Student: The target is an Arm DNA-binding domain-containing protein from Gammaproteobacteria.

Target sequence: MVSNSSLYLVQMVSIGGIMASMTAKQVAALAKSGEPTRKSDGKGLYFVVPDSGAPYWALRYSGNCGKRKQMTLGQYPGMSLADARSEAEVFKRDLR

Starting minibinder: SELMMRTRDVIESSQKFLASLRNFLIADEDARRNGASPEELAKIKKMERKAKNDLEEVKDDIVHLLEAIEEMRRRNGGGLPQ

The two are predicted to dock like this:
Amino acid sequence: MVSNSSLYLVQMVSIGGIMASMTAKQVAALAKSGEPTRKSDGKGLYFVVPDSGAPYWALRYSGNCGKRKQMTLGQYPGMSLADARSEAEVFKRDLR
Amino acid sequence: SELMMRTRDVIESSQKFLASLRNFLIADEDARRNGASPEELAKIKKMERKAKNDLEEVKDDIVHLLEAIEEMRRRNGGGLPQ
């Protein structure tokens, strides 16, 4: 485990539970259950199981003037957890 | 500044969370006191879920702010230049 200040701060904020990123197994379990949910992976990425329709990935980001916005990145399982993370980082990089 | 924007994010998501939490607590207390139909209980369950989802956003915004603070500290060499 790499130890540095950034890792410790993120771990400290996750006090008492699982606030950190998800695993592919957790995502698959959420999708299989079908229970409506909106679960964070961190860094603005969310896995959404809607009331109806296919699960999908959403990204919360800061738009012009600093206003928080949301977009849909793609549907699960066509877009995997790894794919969603990569697309989220590409989109955020291209914003700046 | 980046820190000012991340702080505003936390304030805004916290206000949204507190509003959804308040709405849930009021409805839950009313149902406990006066009884509720199955339809009303389902609505209260959705209100609880919304509050939990809004709390997730607060947690993420706090982490985002902490990352911005660490980035500023790193750029300043981990100390306070004189």

Tutor: All structures and binding outcomes here are computed, not measured.

Student: What does D9Y+D60F do to the starting binder?

Tutor: It comes out behind in the prediction. Binder D9, on helix 1, forms a salt bridge with target R68, while D60, on helix 2, hydrogen-bonds to target S40 and Y46. The variant has no reliable pose, but trading these small acids for aromatic rings probably disrupts that polar pairing.

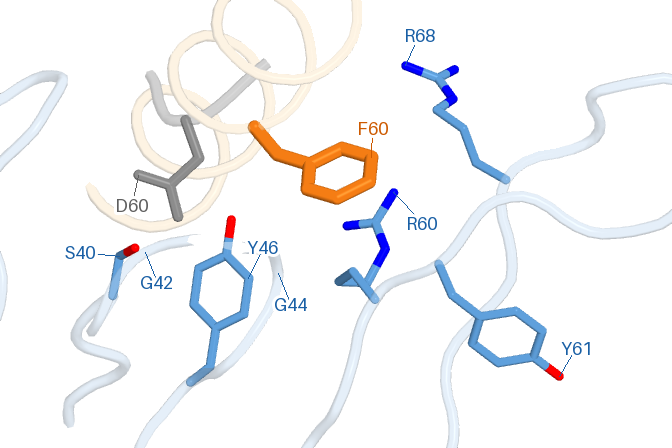
D60F near target S40, Y46 and R60, with the old side chain gray, the new one orange and target residues blue. Throughout, dashed lines are the polar contacts of just the one model drawn; the description keeps to bonds found in a majority of the models.

Student: And R49P?

Tutor: That swap is expected to hurt. Binder R49 rests against target P36 and pairs with target D51. Proline cannot make that salt bridge and may also distort helix 2, though the variant's placement is too uncertain to tell.

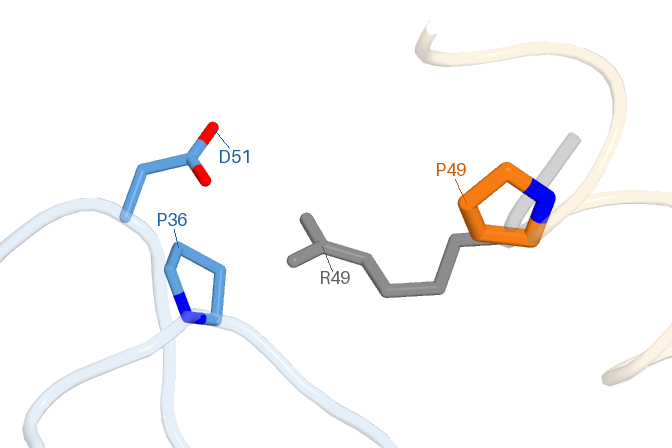
R49P beside target P36 and D51.

Student: What about V63G?

Tutor: It is predicted to be neutral. Neither residue at this helix 2 position touches the target consistently. Contacts appear elsewhere, including binder I62 against target I18, but bring no net benefit, so the starting design remains the current lead.

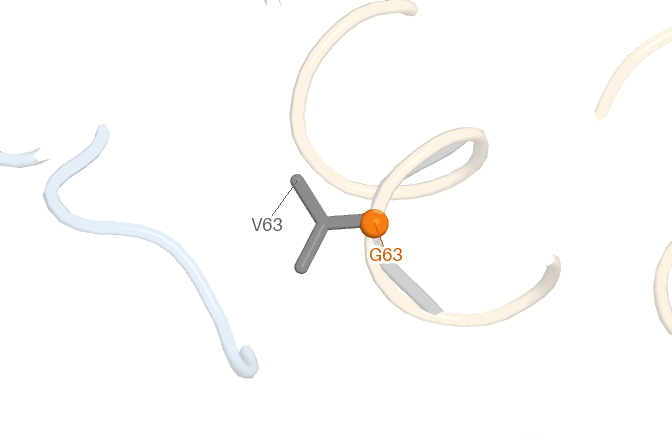
V63G, with the old binder laid onto the new pose and no target residue close enough to draw.

Student: How does N53Y+E57F fare?

Tutor: Computed binding goes down. On helix 2, N53 lies against target R38, and E57 forms salt bridges with target R38 and R60. No dependable pose emerges, but removing an acid held between two arginines is a plausible cost.

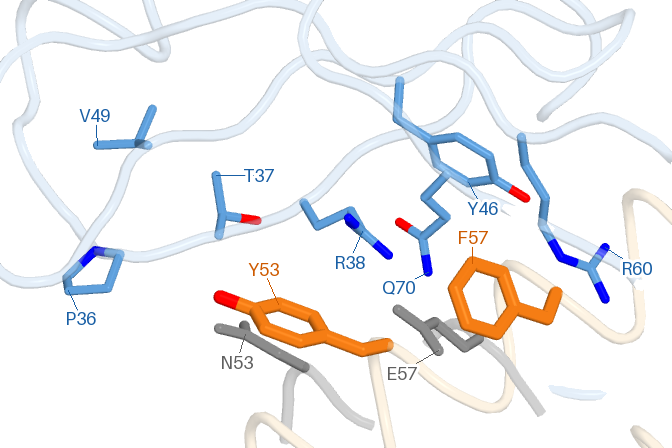
N53Y+E57F near target R38, Y46 and R60.

Student: And K59F+D61E?

Tutor: This design comes out far behind in the prediction. Binder K59 leans on target M19, and D61 pairs with target R60 and R68. Glutamate keeps the charge but reaches farther, while phenylalanine replaces a flexible chain with a rigid ring. Either could spoil the fit, and there is no trustworthy pose to consult.

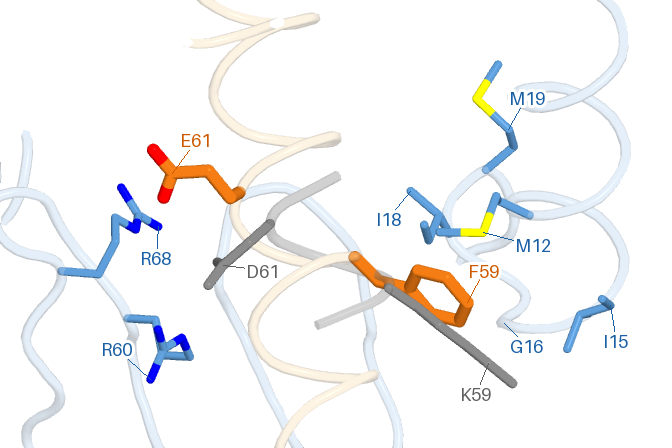
K59F+D61E with target I18, M19, R60 and R68.

Student: What happens with K46D+R73L?

Tutor: It is predicted to be deleterious, and its docking is uncertain. Both positions are on helix 2, where K46 only grazes target D51 and R73 has no lasting target contact. Those contacts don't explain the loss.

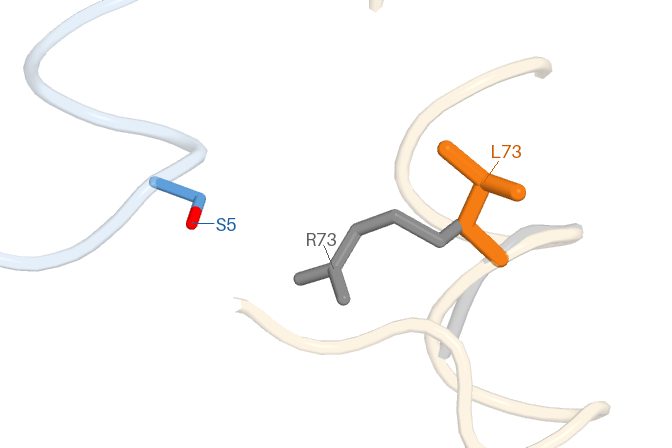
R73L near target S5, with the variant laid onto the earlier design's pose.

Student: What about D9A+E57Y?

Tutor: It is inferior by the score. The swaps remove the acids through which binder position 9 pairs with target R68, and position 57 with target R38 and R60. The new arrangement is unresolved, but lost charge pairing would also fit the earlier designs containing D9Y or E57F.

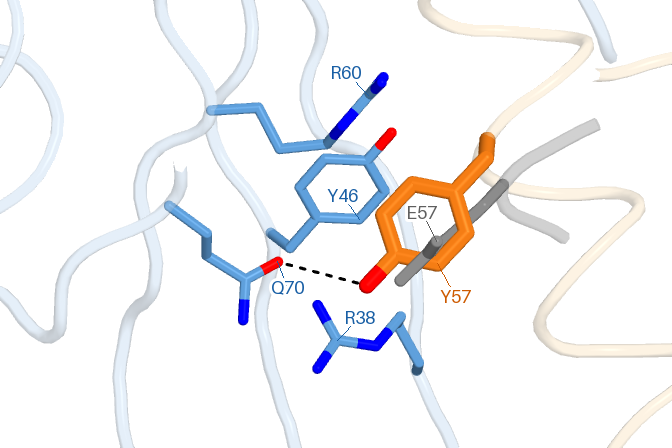
E57Y among target R38, Y46, R60 and Q70.

Student: And N53E+H64Q?

Tutor: Computed binding goes up, and this design becomes the current lead. Binder E53 lies against target R38 as the asparagine does, perhaps adding charge attraction, although no salt bridge appears. Farther along helix 2, H64 only brushes target R68, whereas Q64 settles against target K43. Binder E56, K59 and D60 also gain contacts with target K39, I18 and G42, respectively. Neither swap can take sole credit, and both carry forward.

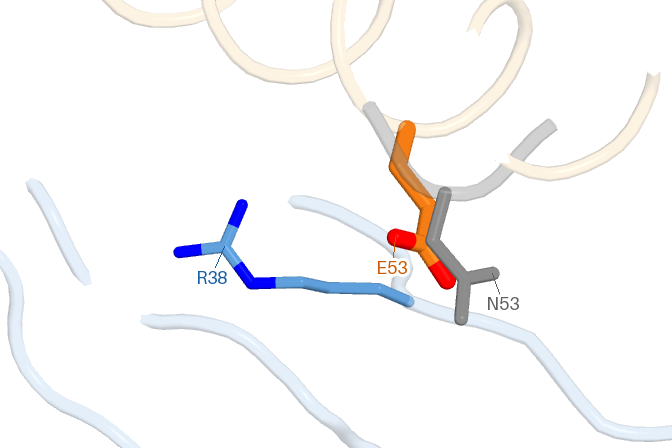
N53E beside target R38.

Student: What does L25K+K45R do?

Tutor: It is expected to hurt badly. Binder L25, on helix 1, sits against target S5, while K45, on helix 2, hardly reaches target E35. Putting a charge in place of a packed leucine may be costly, but the variant cannot be placed reliably and the swaps are not separated.

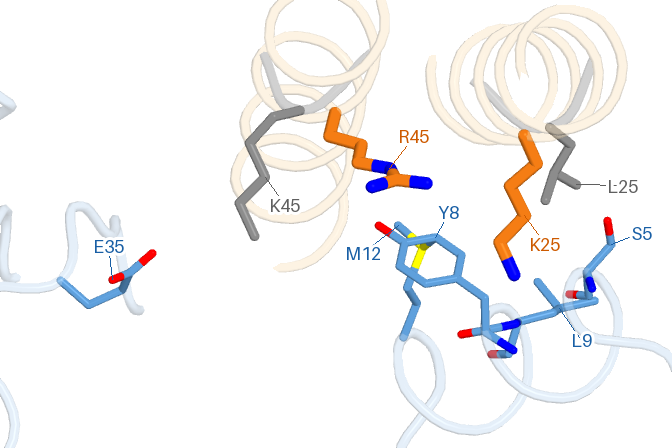
L25K+K45R near target S5, Y8, L9 and E35, with the variant laid onto the earlier design's pose.

Student: And V63G on the current lead?

Tutor: Here it is predicted to be beneficial, so it joins N53E+H64Q in the current lead. In this background binder V63 presses against target M19. G63 just skims target I18, and binder F17 gains contact with target L9. Removing the side chain may let the partners settle differently. Since the same swap is neutral where valine has no steady contact, its value seems to depend on the surrounding design.

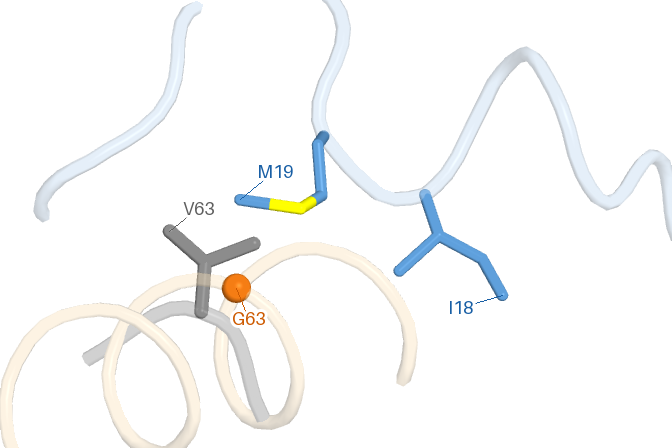
V63G near target I18 and M19.

Student: How about R49E+D60L?

Tutor: Computed binding goes down sharply. Binder position 49 loses target P36 and D51 and puts a negative charge near target E35. In the current lead, D60 hydrogen-bonds to target S40 and the backbone of target G42, K43 and G44. Leucine occupies that area without making those bonds, and the pose shifts. Repulsion and lost hydrogen bonds could both contribute.

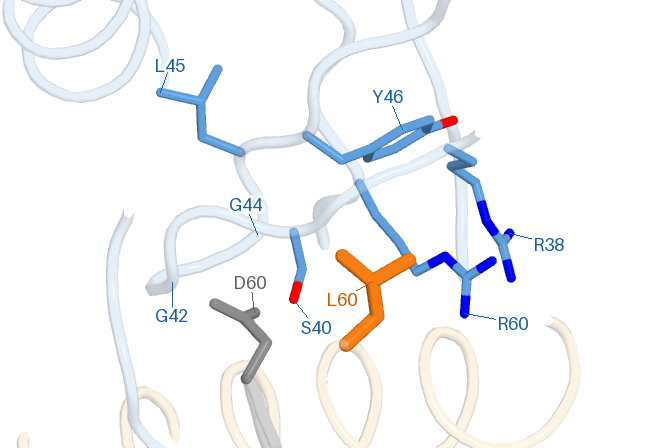
D60L among target R38, S40, G44, Y46 and R60.

Student: And Q64E+E67Y?

Tutor: The pair comes out behind in the prediction. Binder position 64 exchanges packing against target K43 for a hydrogen bond to its backbone. Binder E67 has a salt bridge to that lysine, whereas Y67 finds no stable partner, and D60 trades its bond to target S40 for links to target Y46 and R60. The new bonds apparently don't repay the losses.

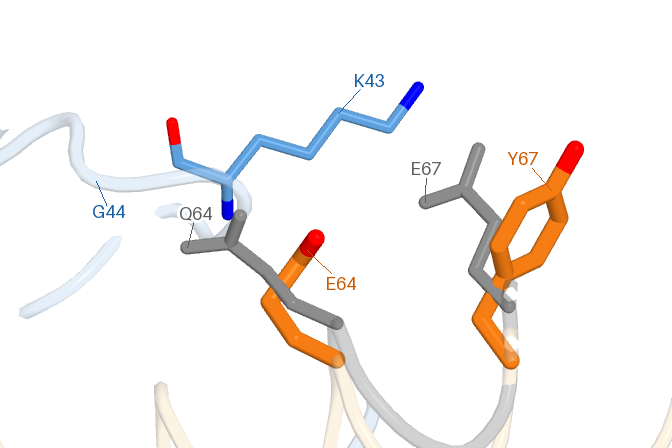
Q64E+E67Y beside target K43 and G44.

Student: What about E48R?

Tutor: Computed binding stays about level, and the current lead stands. Binder E48, on helix 2, touches and hydrogen-bonds to target Y8. Arginine only grazes target Y8 and M12, and binder F17 loses contact with target L9. This suggests that the hydrogen bond is dispensable.

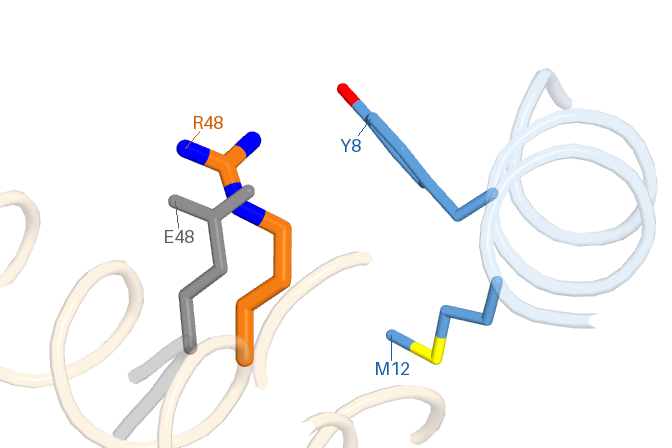
E48R near target Y8 and M12.

Student: And L21E+E48M?

Tutor: That design is predicted to be neutral and is not carried forward. Binder L21, on helix 1, rests on target L9, and E48 on target Y8, but neither replacement keeps a steady contact. These particular contacts with the target's helix seem to contribute little.

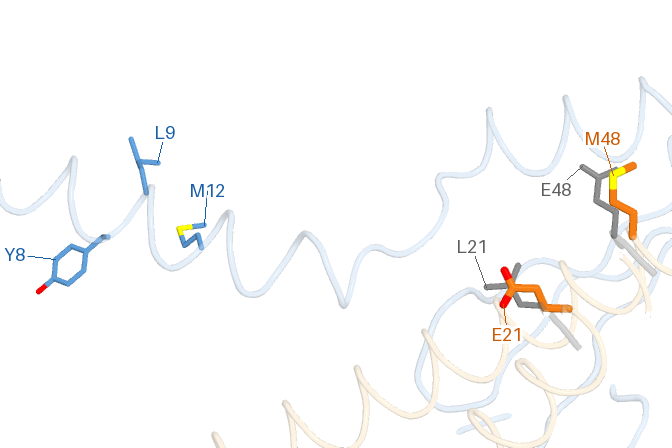
L21E+E48M with target Y8, L9 and M12.

Student: How does D61Q+Q64W fare?

Tutor: It is far inferior by the score. Binder D61's salt bridges to target R60 and R68 give way to a glancing contact with R68. W64 lies against target K43 and K92, but the pose shifts and binder D9 also loses target R68. Lost charge, added bulk or both may unseat the binder from these arginines.

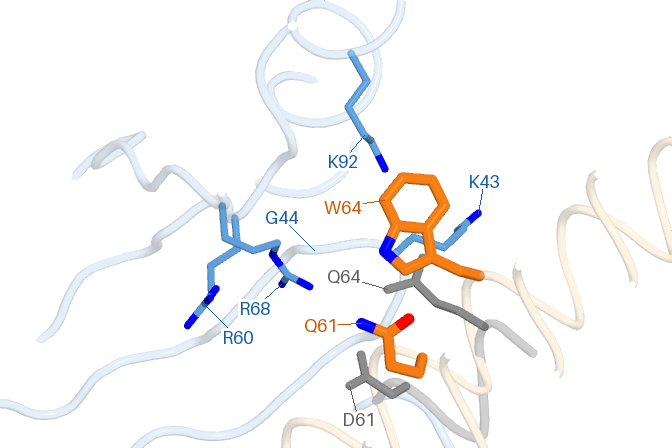
D61Q+Q64W near target K43, R60, R68 and K92.

Student: What does F17L+R49I do?

Tutor: It is expected to hurt. Binder position 17 loses target L9, and position 49 loses target P36 and D51. Binder E57 also switches a salt bridge from target R38 to R68. Every replacement of R49 appears in a design that falls behind, which suggests that its reach and positive charge matter.

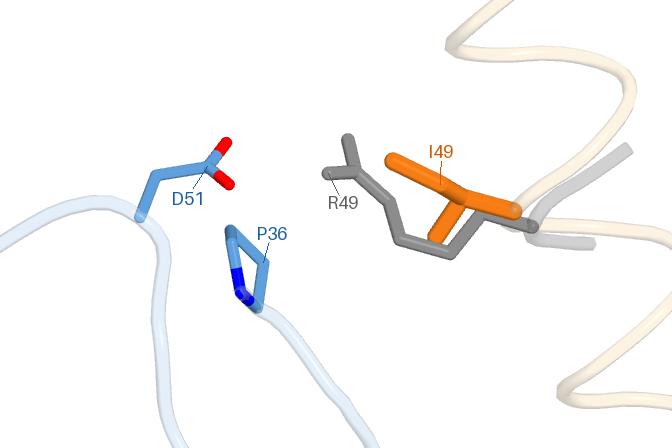
R49I beside target P36 and D51.

Student: And F17Y+D61N?

Tutor: The pair is predicted to be strongly deleterious. Binder Y17 fails to hold the contact with target L9. N61 is about the size of aspartate but uncharged, and it forms neither arginine salt bridge, merely brushing target R60. Binder D9 again lets go of target R68. The parallel with D61Q points to charge, though F17Y may share the blame.

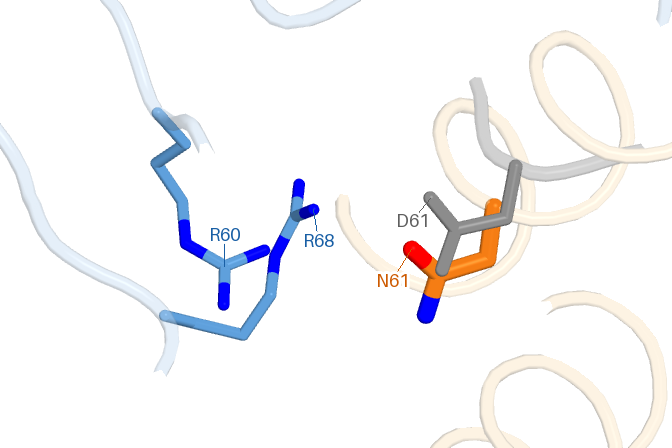
D61N with target R60 and R68.

Student: What about D60Q+E67D?

Tutor: Computed binding goes down a long way. Binder Q60 still hydrogen-bonds to target S40 and the nearby backbone, now reaching target L45 instead of G42, but it is longer and uncharged. The shorter D67 loses the salt bridge to target K43, and binder E57 loses packing against target R38 and Y46. Exact reach and charge may matter even where hydrogen bonds survive.

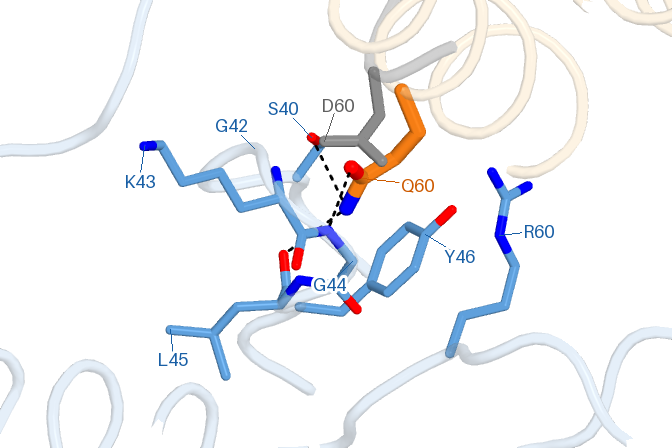
D60Q among target S40, G42, K43, G44, L45 and Y46.

Student: Which design is best overall?

Tutor: The one carrying N53E+V63G+H64Q, which comes out far ahead of the start in the prediction and has a confidently modelled interface.

Its sequence: SELMMRTRDVIESSQKFLASLRNFLIADEDARRNGASPEELAKIKKMERKAKEDLEEVKDDIGQLLEAIEEMRRRNGGGLPQ

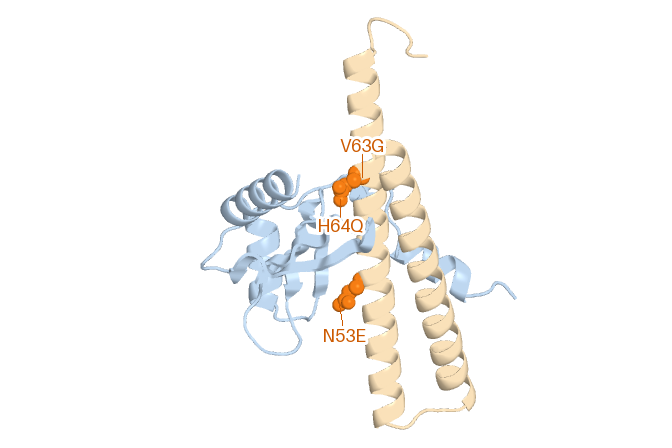
The whole final complex, with the target pale blue, the binder pale orange and the side chains that differ from the start as orange spheres.

Student: What does this target want from a binder?

Tutor: The predictions favor an acidic face, mostly on helix 2, matched to the target's basic residues. Binder E57 pairs with target R38 and R60, D61 with target R60 and R68, D9 with target R68, E56 with target K39, and E67 with target K43. At binder position 60 they favor aspartate, whose short polar side chain bonds to target S40 and the following loop. At position 49 they favor arginine, facing target P36 and D51. Much of this rests on paired swaps or contacts alone, so individual contributions remain inferences.

They also favor binder E53 and Q64 together, with glycine at 63 in that background. Nonpolar contacts flank the charged region, with binder F24, L25 and L55 against the target's N-terminal stretch, and I62 and L66 against target I18 and M19. Binder positions 21 and 48 tolerate the replacements tried.

The predictions disfavor aromatic or aliphatic replacements for the acids at 9, 57, 60 and 67, neutral amides at 60 or 61, loss of R49, and possibly a charge at 25. Even exchanging aspartate and glutamate at 61 or 67 deserves caution, because the charge probably needs the right reach to meet its partner.